The target was a DUF5679 domain-containing protein from unclassified Planctomycetota.

Target sequence: MATIPFPQFTPSARNRWEKVPDWAREKILETVWCGNCLAGTPMQLRVGRMENKCLILEGTCETCGNDVVRLIEPEE

Starting nanobody, numbered sequentially: QVQLQESGGGLEQPGGSLRLSCATSGVSYRPDVTGWYRQAPGKQRELVATFYRGGSAKYADFVEGRFTISRDNAKNTVYLQMNGLRPEDTAVYYCHAAVEDRGTFAFSPYWGQGTQVTVSS

Computed backbone of the complex, before any changes:
Amino acid sequence: MATIPFPQFTPSARNRWEKVPDWAREKILETVWCGNCLAGTPMQLRVGRMENKCLILEGTCETCGNDVVRLIEPEE
Amino acid sequence: QVQLQESGGGLEQPGGSLRLSCATSGVSYRPDVTGWYRQAPGKQRELVATFYRGGSAKYADFVEGRFTISRDNAKNTVYLQMNGLRPEDTAVYYCHAAVEDRGTFAFSPYWGQGTQVTVSS
């Protein structure tokens, strides 16, 4: 299988994600809830998209491989 | 303080149906993840279904299309519709929510007390 560029962000999602400070981005990706592991776990980020003004991060749990999703609310 | 309360468990015959409900209260904002887990005697607690905010529902392989998770946002209630029940589905079913702490970005998990589902052989 060919290498897939990773992660894939829509332009608006990239802009929103890049407004998040580096330290927060690191925390966000390290603490995604994995329902299979029942714990915060690092995620391998695959997709960033916007939905209802929220940033949606989709990817897989680095521990078990299950799909995980993280929603980040609009800036306030 | 977050409180989860399950209801709808009980005794059924193989092939029967049950609808589990999980009402949430005490949260100042919507849970980021909700789901259902089960634990049978002598087994580890296992994932049944998960509902991520912004995502779609995910199911364990053993569900085999028999269960459906859904959410009523107006009532802050999550449901598990269980069809085609089998004796191996006998377990205590737990409602779960995970809530992000905005200050730390870490998730705090919350559990209900569980509701017994028994499928007679």

All structures and effects on binding were predictions, based on a computational assessment of the interface rather than on measurement.

## Design 1

Together, Asp32Tyr, Ser56Arg and Phe105Tyr were computed to be favorable. Binder positions 32 and 56 had made no steady contact. In a shifted pose, Tyr32 in CDR1 hydrogen-bonded to the backbone of target Trp33 and lay against Arg70 and Leu71, while Arg56 in CDR2 paired with target Glu58, despite nearby Arg49. Tyr105 in CDR3 kept most of the phenylalanine's contacts with the target helix. The new contacts plausibly explained the gain, though no substitution was isolated. This design became the template.

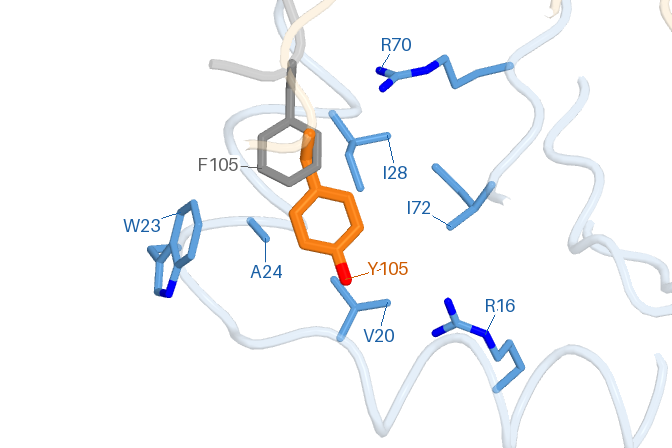
Phe105Tyr near target Trp23, Ala24, Ile28 and Arg70, with the old side chain gray, the new one orange and target residues blue. Throughout, dashed lines are the polar contacts of just the one model drawn; the text goes by what most predictions agree on, which may be fewer bonds.

## Design 2

Arg30Ile with Gly54Thr was computed to be favorable. Binder position 30 gave up only a marginal contact with target Glu73. In CDR2, where glycine had grazed target Glu51, threonine rested against Glu51, Ile56 and Leu71, suggesting that it filled unused space. Both substitutions entered the template.

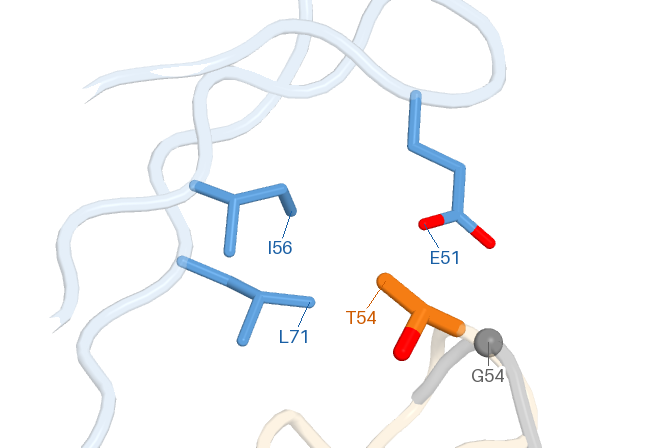
Gly54Thr beside target Glu51, Ile56 and Leu71.

## Design 3

The CDR2 pair Tyr52Phe and Thr54Ala was computed to be strongly unfavorable. The binder's ring at 52 still met target Val69, but Ala54 exchanged threonine's packing for a backbone hydrogen bond to target Glu51. Lost packing was a likely cause, although the missing tyrosine hydroxyl may have contributed.

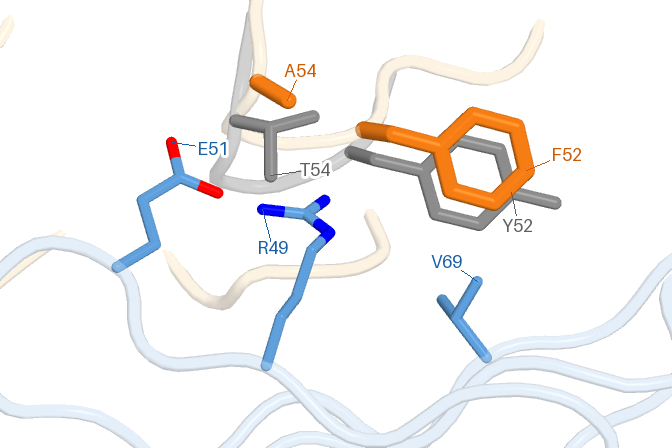
Thr54Ala and Tyr52Phe near target Arg49, Glu51 and Val69, with the old binder overlaid on the new pose.

## Design 4

Combining Tyr32Ile with Tyr52Asp was computed to be highly unfavorable. No reliable pose emerged, leaving the new contacts unknown. Both binder tyrosines had leaned on target Val69, a nonpolar residue that would presumably suit a charged aspartate poorly.

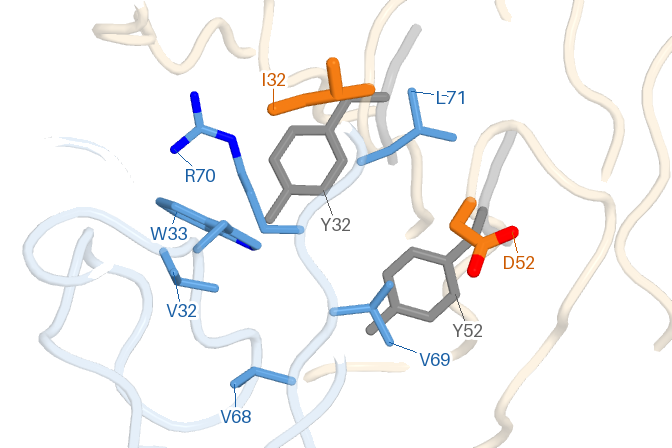
Tyr32Ile and Tyr52Asp with target Trp33, Val69, Arg70 and Leu71.

## Design 5

For Val33Leu and Ala106Leu, the computed effect was favorable. Binder Leu33 stayed against target Trp33, while Leu106 in CDR3 brushed target Lys27 and Thr31 as well as Arg70. The larger side chains may have buried more surface, but the contacts offered no clear explanation. Both were carried into the template.

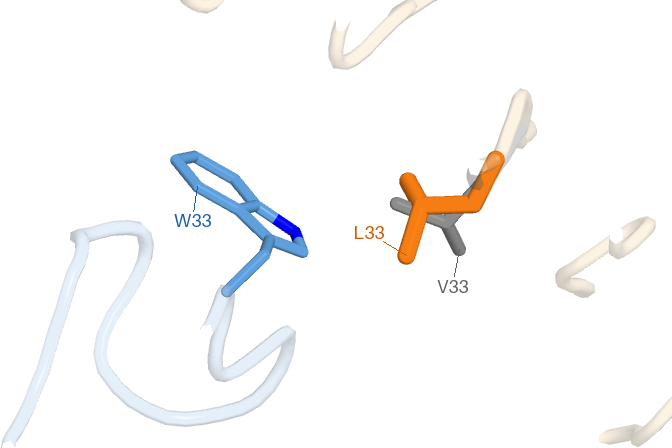
Val33Leu beside target Trp33.

## Design 6

Gly103Arg and Ser108Thr, both in CDR3, were computed to be unfavorable. Binder position 103 traded a glancing contact with target Glu73 for one with Trp23, and position 108 remained unengaged. Binder Tyr32 and Tyr105 lost packing against target Val69 and Pro21, respectively, perhaps because replacing a flexible glycine altered how the loop sat.

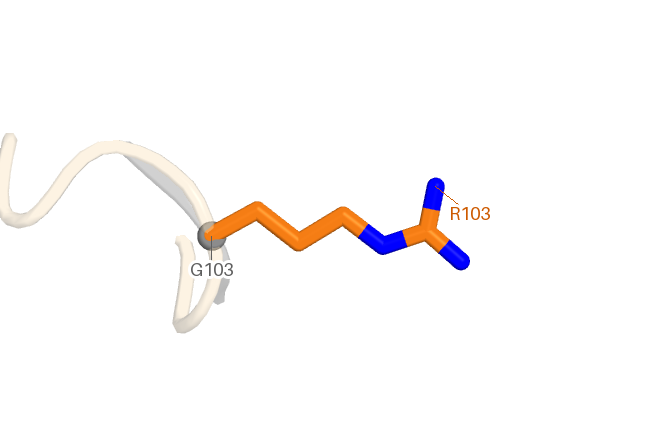
Gly103Arg, with no target residue near enough to draw.

## Design 7

A strongly unfavorable effect was computed for Val99Leu with Pro109Asp. Binder position 99 made no steady contact before or after, while Asp109 put a charge where proline's nonpolar ring had met target Trp33. Binder Tyr32 also lost its hydrogen bonds to the target backbone at Trp33 and Val69, bonding at Leu71 instead. These CDR3 substitutions thus appeared to disturb CDR1.

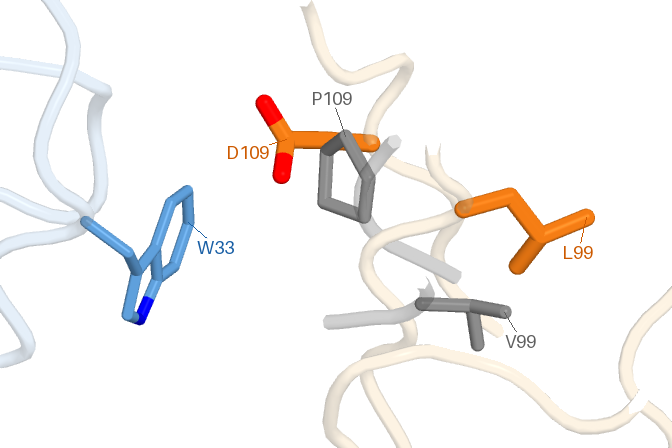
Pro109Asp and Val99Leu with target Trp33.

## Design 8

Tyr29Ser, Val99Leu and Pro109Asp were jointly computed to be unfavorable relative to the template. Binder Tyr32 again lost its hydrogen bonds to target Trp33 and Val69. The penalty was smaller than in Design 7, suggesting partial compensation by Tyr29Ser, although the serine's faint new contact with target Glu73 hardly explained it.

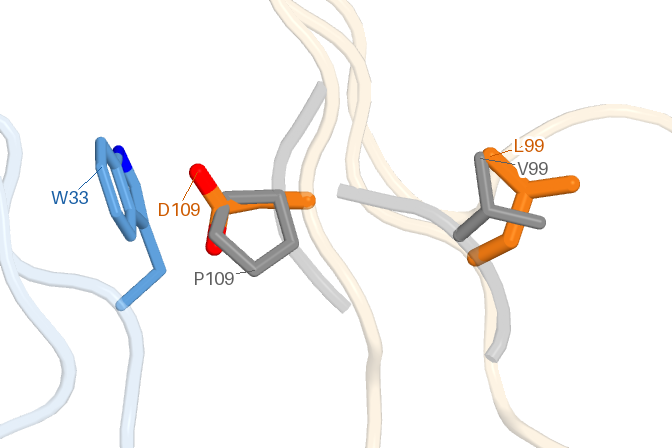
Target Trp33 with the Pro109Asp and Val99Leu substitutions.

## Design 9

Leu33Ile with Arg56Asp was computed to be about neutral, and the template was retained. Isoleucine preserved the contact with target Trp33. Binder Arg56 had formed salt bridges with target Glu51 and Glu58 while lying near the positive Arg49; aspartate lost those bridges and sat near the negative Glu51. Each charge faced some repulsion on this mixed surface, which may explain the lack of a preference.

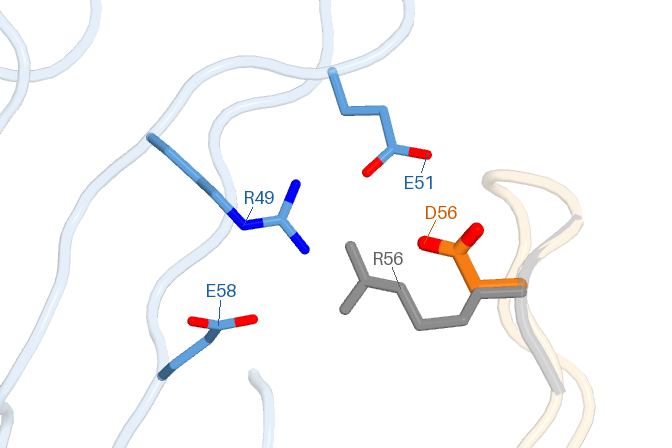
Arg56Asp among target Arg49, Glu51 and Glu58.

## Design 10

The combination of Tyr32Lys, Lys58Leu and Pro109Phe was computed to be highly unfavorable. The binder could not be placed with confidence. Its Lys58 had only skimmed target Asp67, whereas Tyr32 and Pro109 both engaged target Trp33, making their replacement the likelier cause.

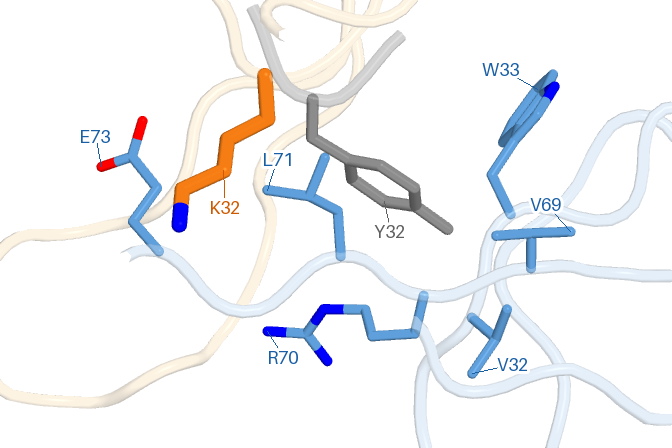
Tyr32Lys with target Trp33, Val69, Leu71 and Glu73.

## Design 11

Tyr32Lys paired with Pro109Ser was computed to be strongly unfavorable. Binder Ser109 still touched target Trp33, but Lys32 engaged only target Leu71, losing tyrosine's contacts with Trp33, Val69 and Arg70. A flexible, charged chain seemed a poor replacement for the broad ring, though the serine may have shared the cost.

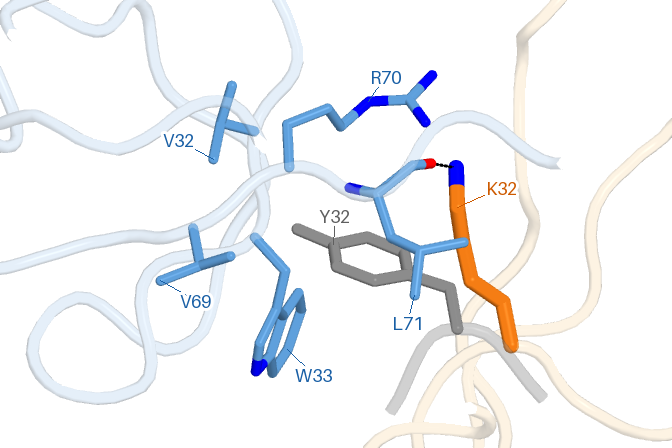
Tyr32Lys with target Trp33, Val69, Arg70 and Leu71.

## Design 12

For Tyr32Phe and Leu106Tyr, the computed effect was highly unfavorable. No dependable pose was obtained. Phenylalanine lacked the hydroxyl through which binder Tyr32 presumably bonded to the target backbone, but a bulky ring at 106 might also have crowded target Lys27, Thr31 or Arg70.

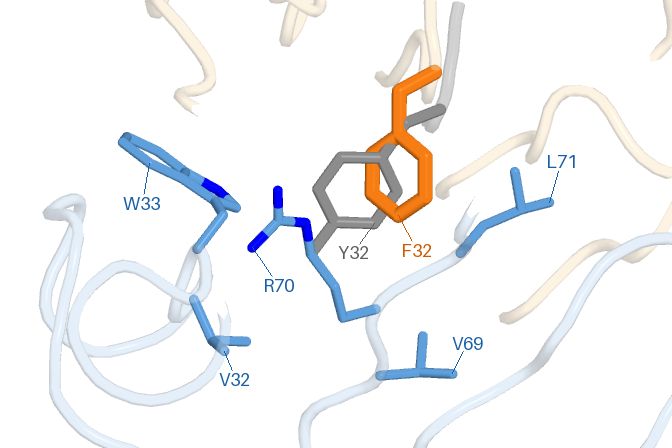
Tyr32Phe with target Trp33, Val69, Arg70 and Leu71.

## Design 13

Thr54Lys and Leu106Gln were computed to be strongly unfavorable. Binder Thr54 had hydrogen-bonded to target Glu51, whereas lysine reached target Cys54 and Glu73. Binder Gln106 kept only a light contact with target Thr31. The long lysine may have displaced the binder, whose Tyr32 lost its hydrogen bonds to target Trp33 and Val69.

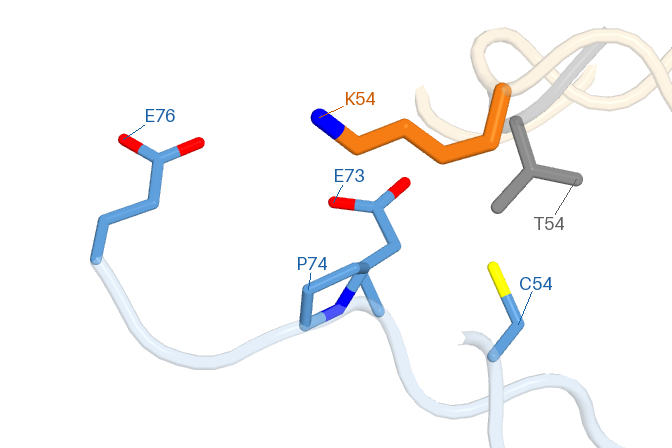
Thr54Lys near target Cys54, Glu73, Pro74 and Glu76, with the old binder overlaid on the new pose.

## Design 14

Introducing Tyr32Met with Arg56His was computed to be highly unfavorable. Binder Met32 retained only packing against target Leu71, and His56 gave up arginine's salt bridges. Since losing those bridges had been tolerated in Design 9, removal of the tyrosine was the more probable cause.

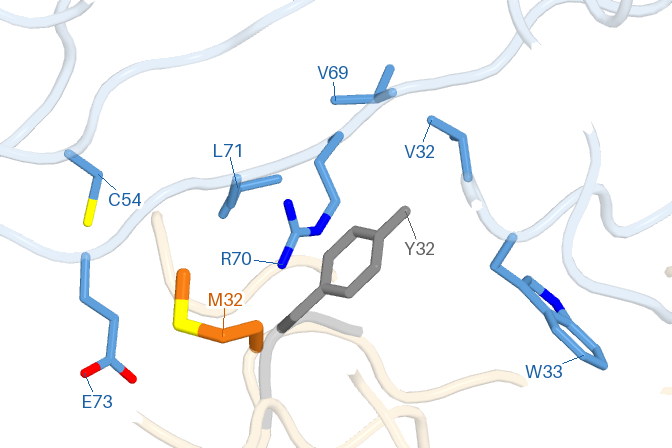
Tyr32Met with target Trp33, Val69, Arg70 and Leu71.

## Design 15

Leu33Val with Tyr52Trp was computed to be unfavorable. The two binder positions still met target Trp33 and Val69, respectively, so the contacts did not explain the result. Reverting to the shorter valine or accommodating the larger ring could have worsened the fit.

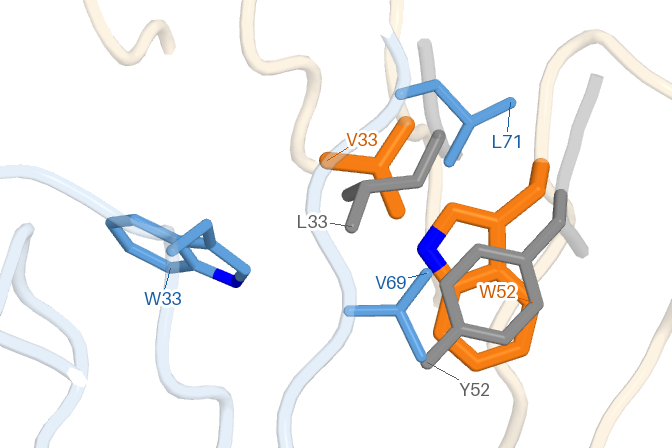
Tyr52Trp and Leu33Val near target Trp33, Val69 and Leu71.

## Design 16

Tyr32Gln and His96Trp together were computed to be strongly unfavorable. The pose was too uncertain to assign contacts. Both original binder residues had bordered target Trp33, so removing one ring and enlarging the other may have disrupted the packing around it.

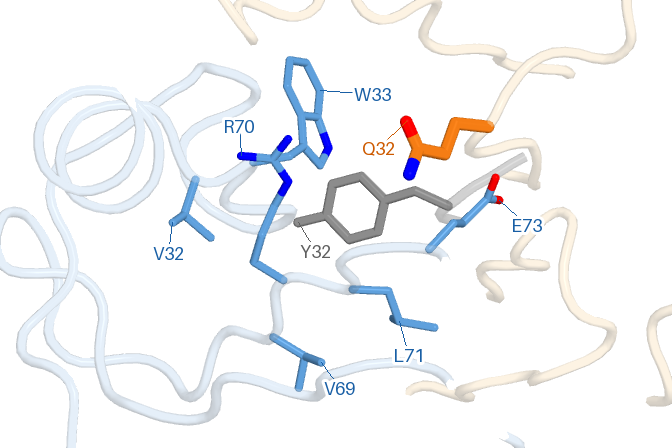
Tyr32Gln with target Trp33, Val69, Arg70 and Leu71.

## What the predictions favored

Design 5 was the best overall, carrying Arg30Ile, Asp32Tyr, Val33Leu, Gly54Thr, Ser56Arg, Phe105Tyr and Ala106Leu. It was computed to be far more favorable than the starting nanobody, with a moderately confident interface.

Final sequence: QVQLQESGGGLEQPGGSLRLSCATSGVSYIPYLTGWYRQAPGKQRELVATFYRTGRAKYADFVEGRFTISRDNAKNTVYLQMNGLRPEDTAVYYCHAAVEDRGTYLFSPYWGQGTQVTVSS

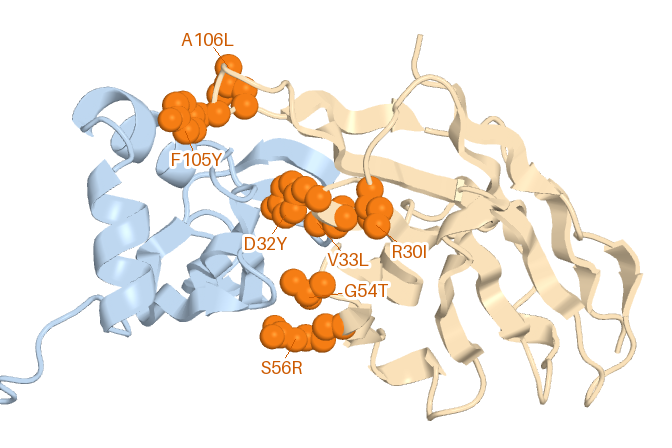
The final complex, with the target pale blue, the binder pale orange and side chains that differ from the start as orange spheres.

The predictions favored a binder that surrounded target Trp33 with rings and nonpolar side chains, here Tyr32, Leu33, Tyr37, His96, Phe107, Pro109 and Trp111. Binder Tyr32 appeared central, combining broad packing with hydrogen bonds to the target backbone. Every design that replaced it was computed to be much worse, although each carried other substitutions.

Elsewhere, the favored binder placed Tyr52 on target Val69, a small polar Thr54 beside target Glu51, and an aromatic Tyr105 against target Val20, Pro21, Ala24 and Ile28. Its Glu100 paired with target Arg70 and its Arg102 with target Glu73 and Glu76, though neither position was varied. Binder position 56 seemed to accept either charge, and position 33 either leucine or isoleucine.

On the evidence of combined substitutions, the predictions argued against replacing binder Tyr32, Tyr52, Gly103 or Pro109, and against shrinking Thr54 to alanine or lengthening it to lysine.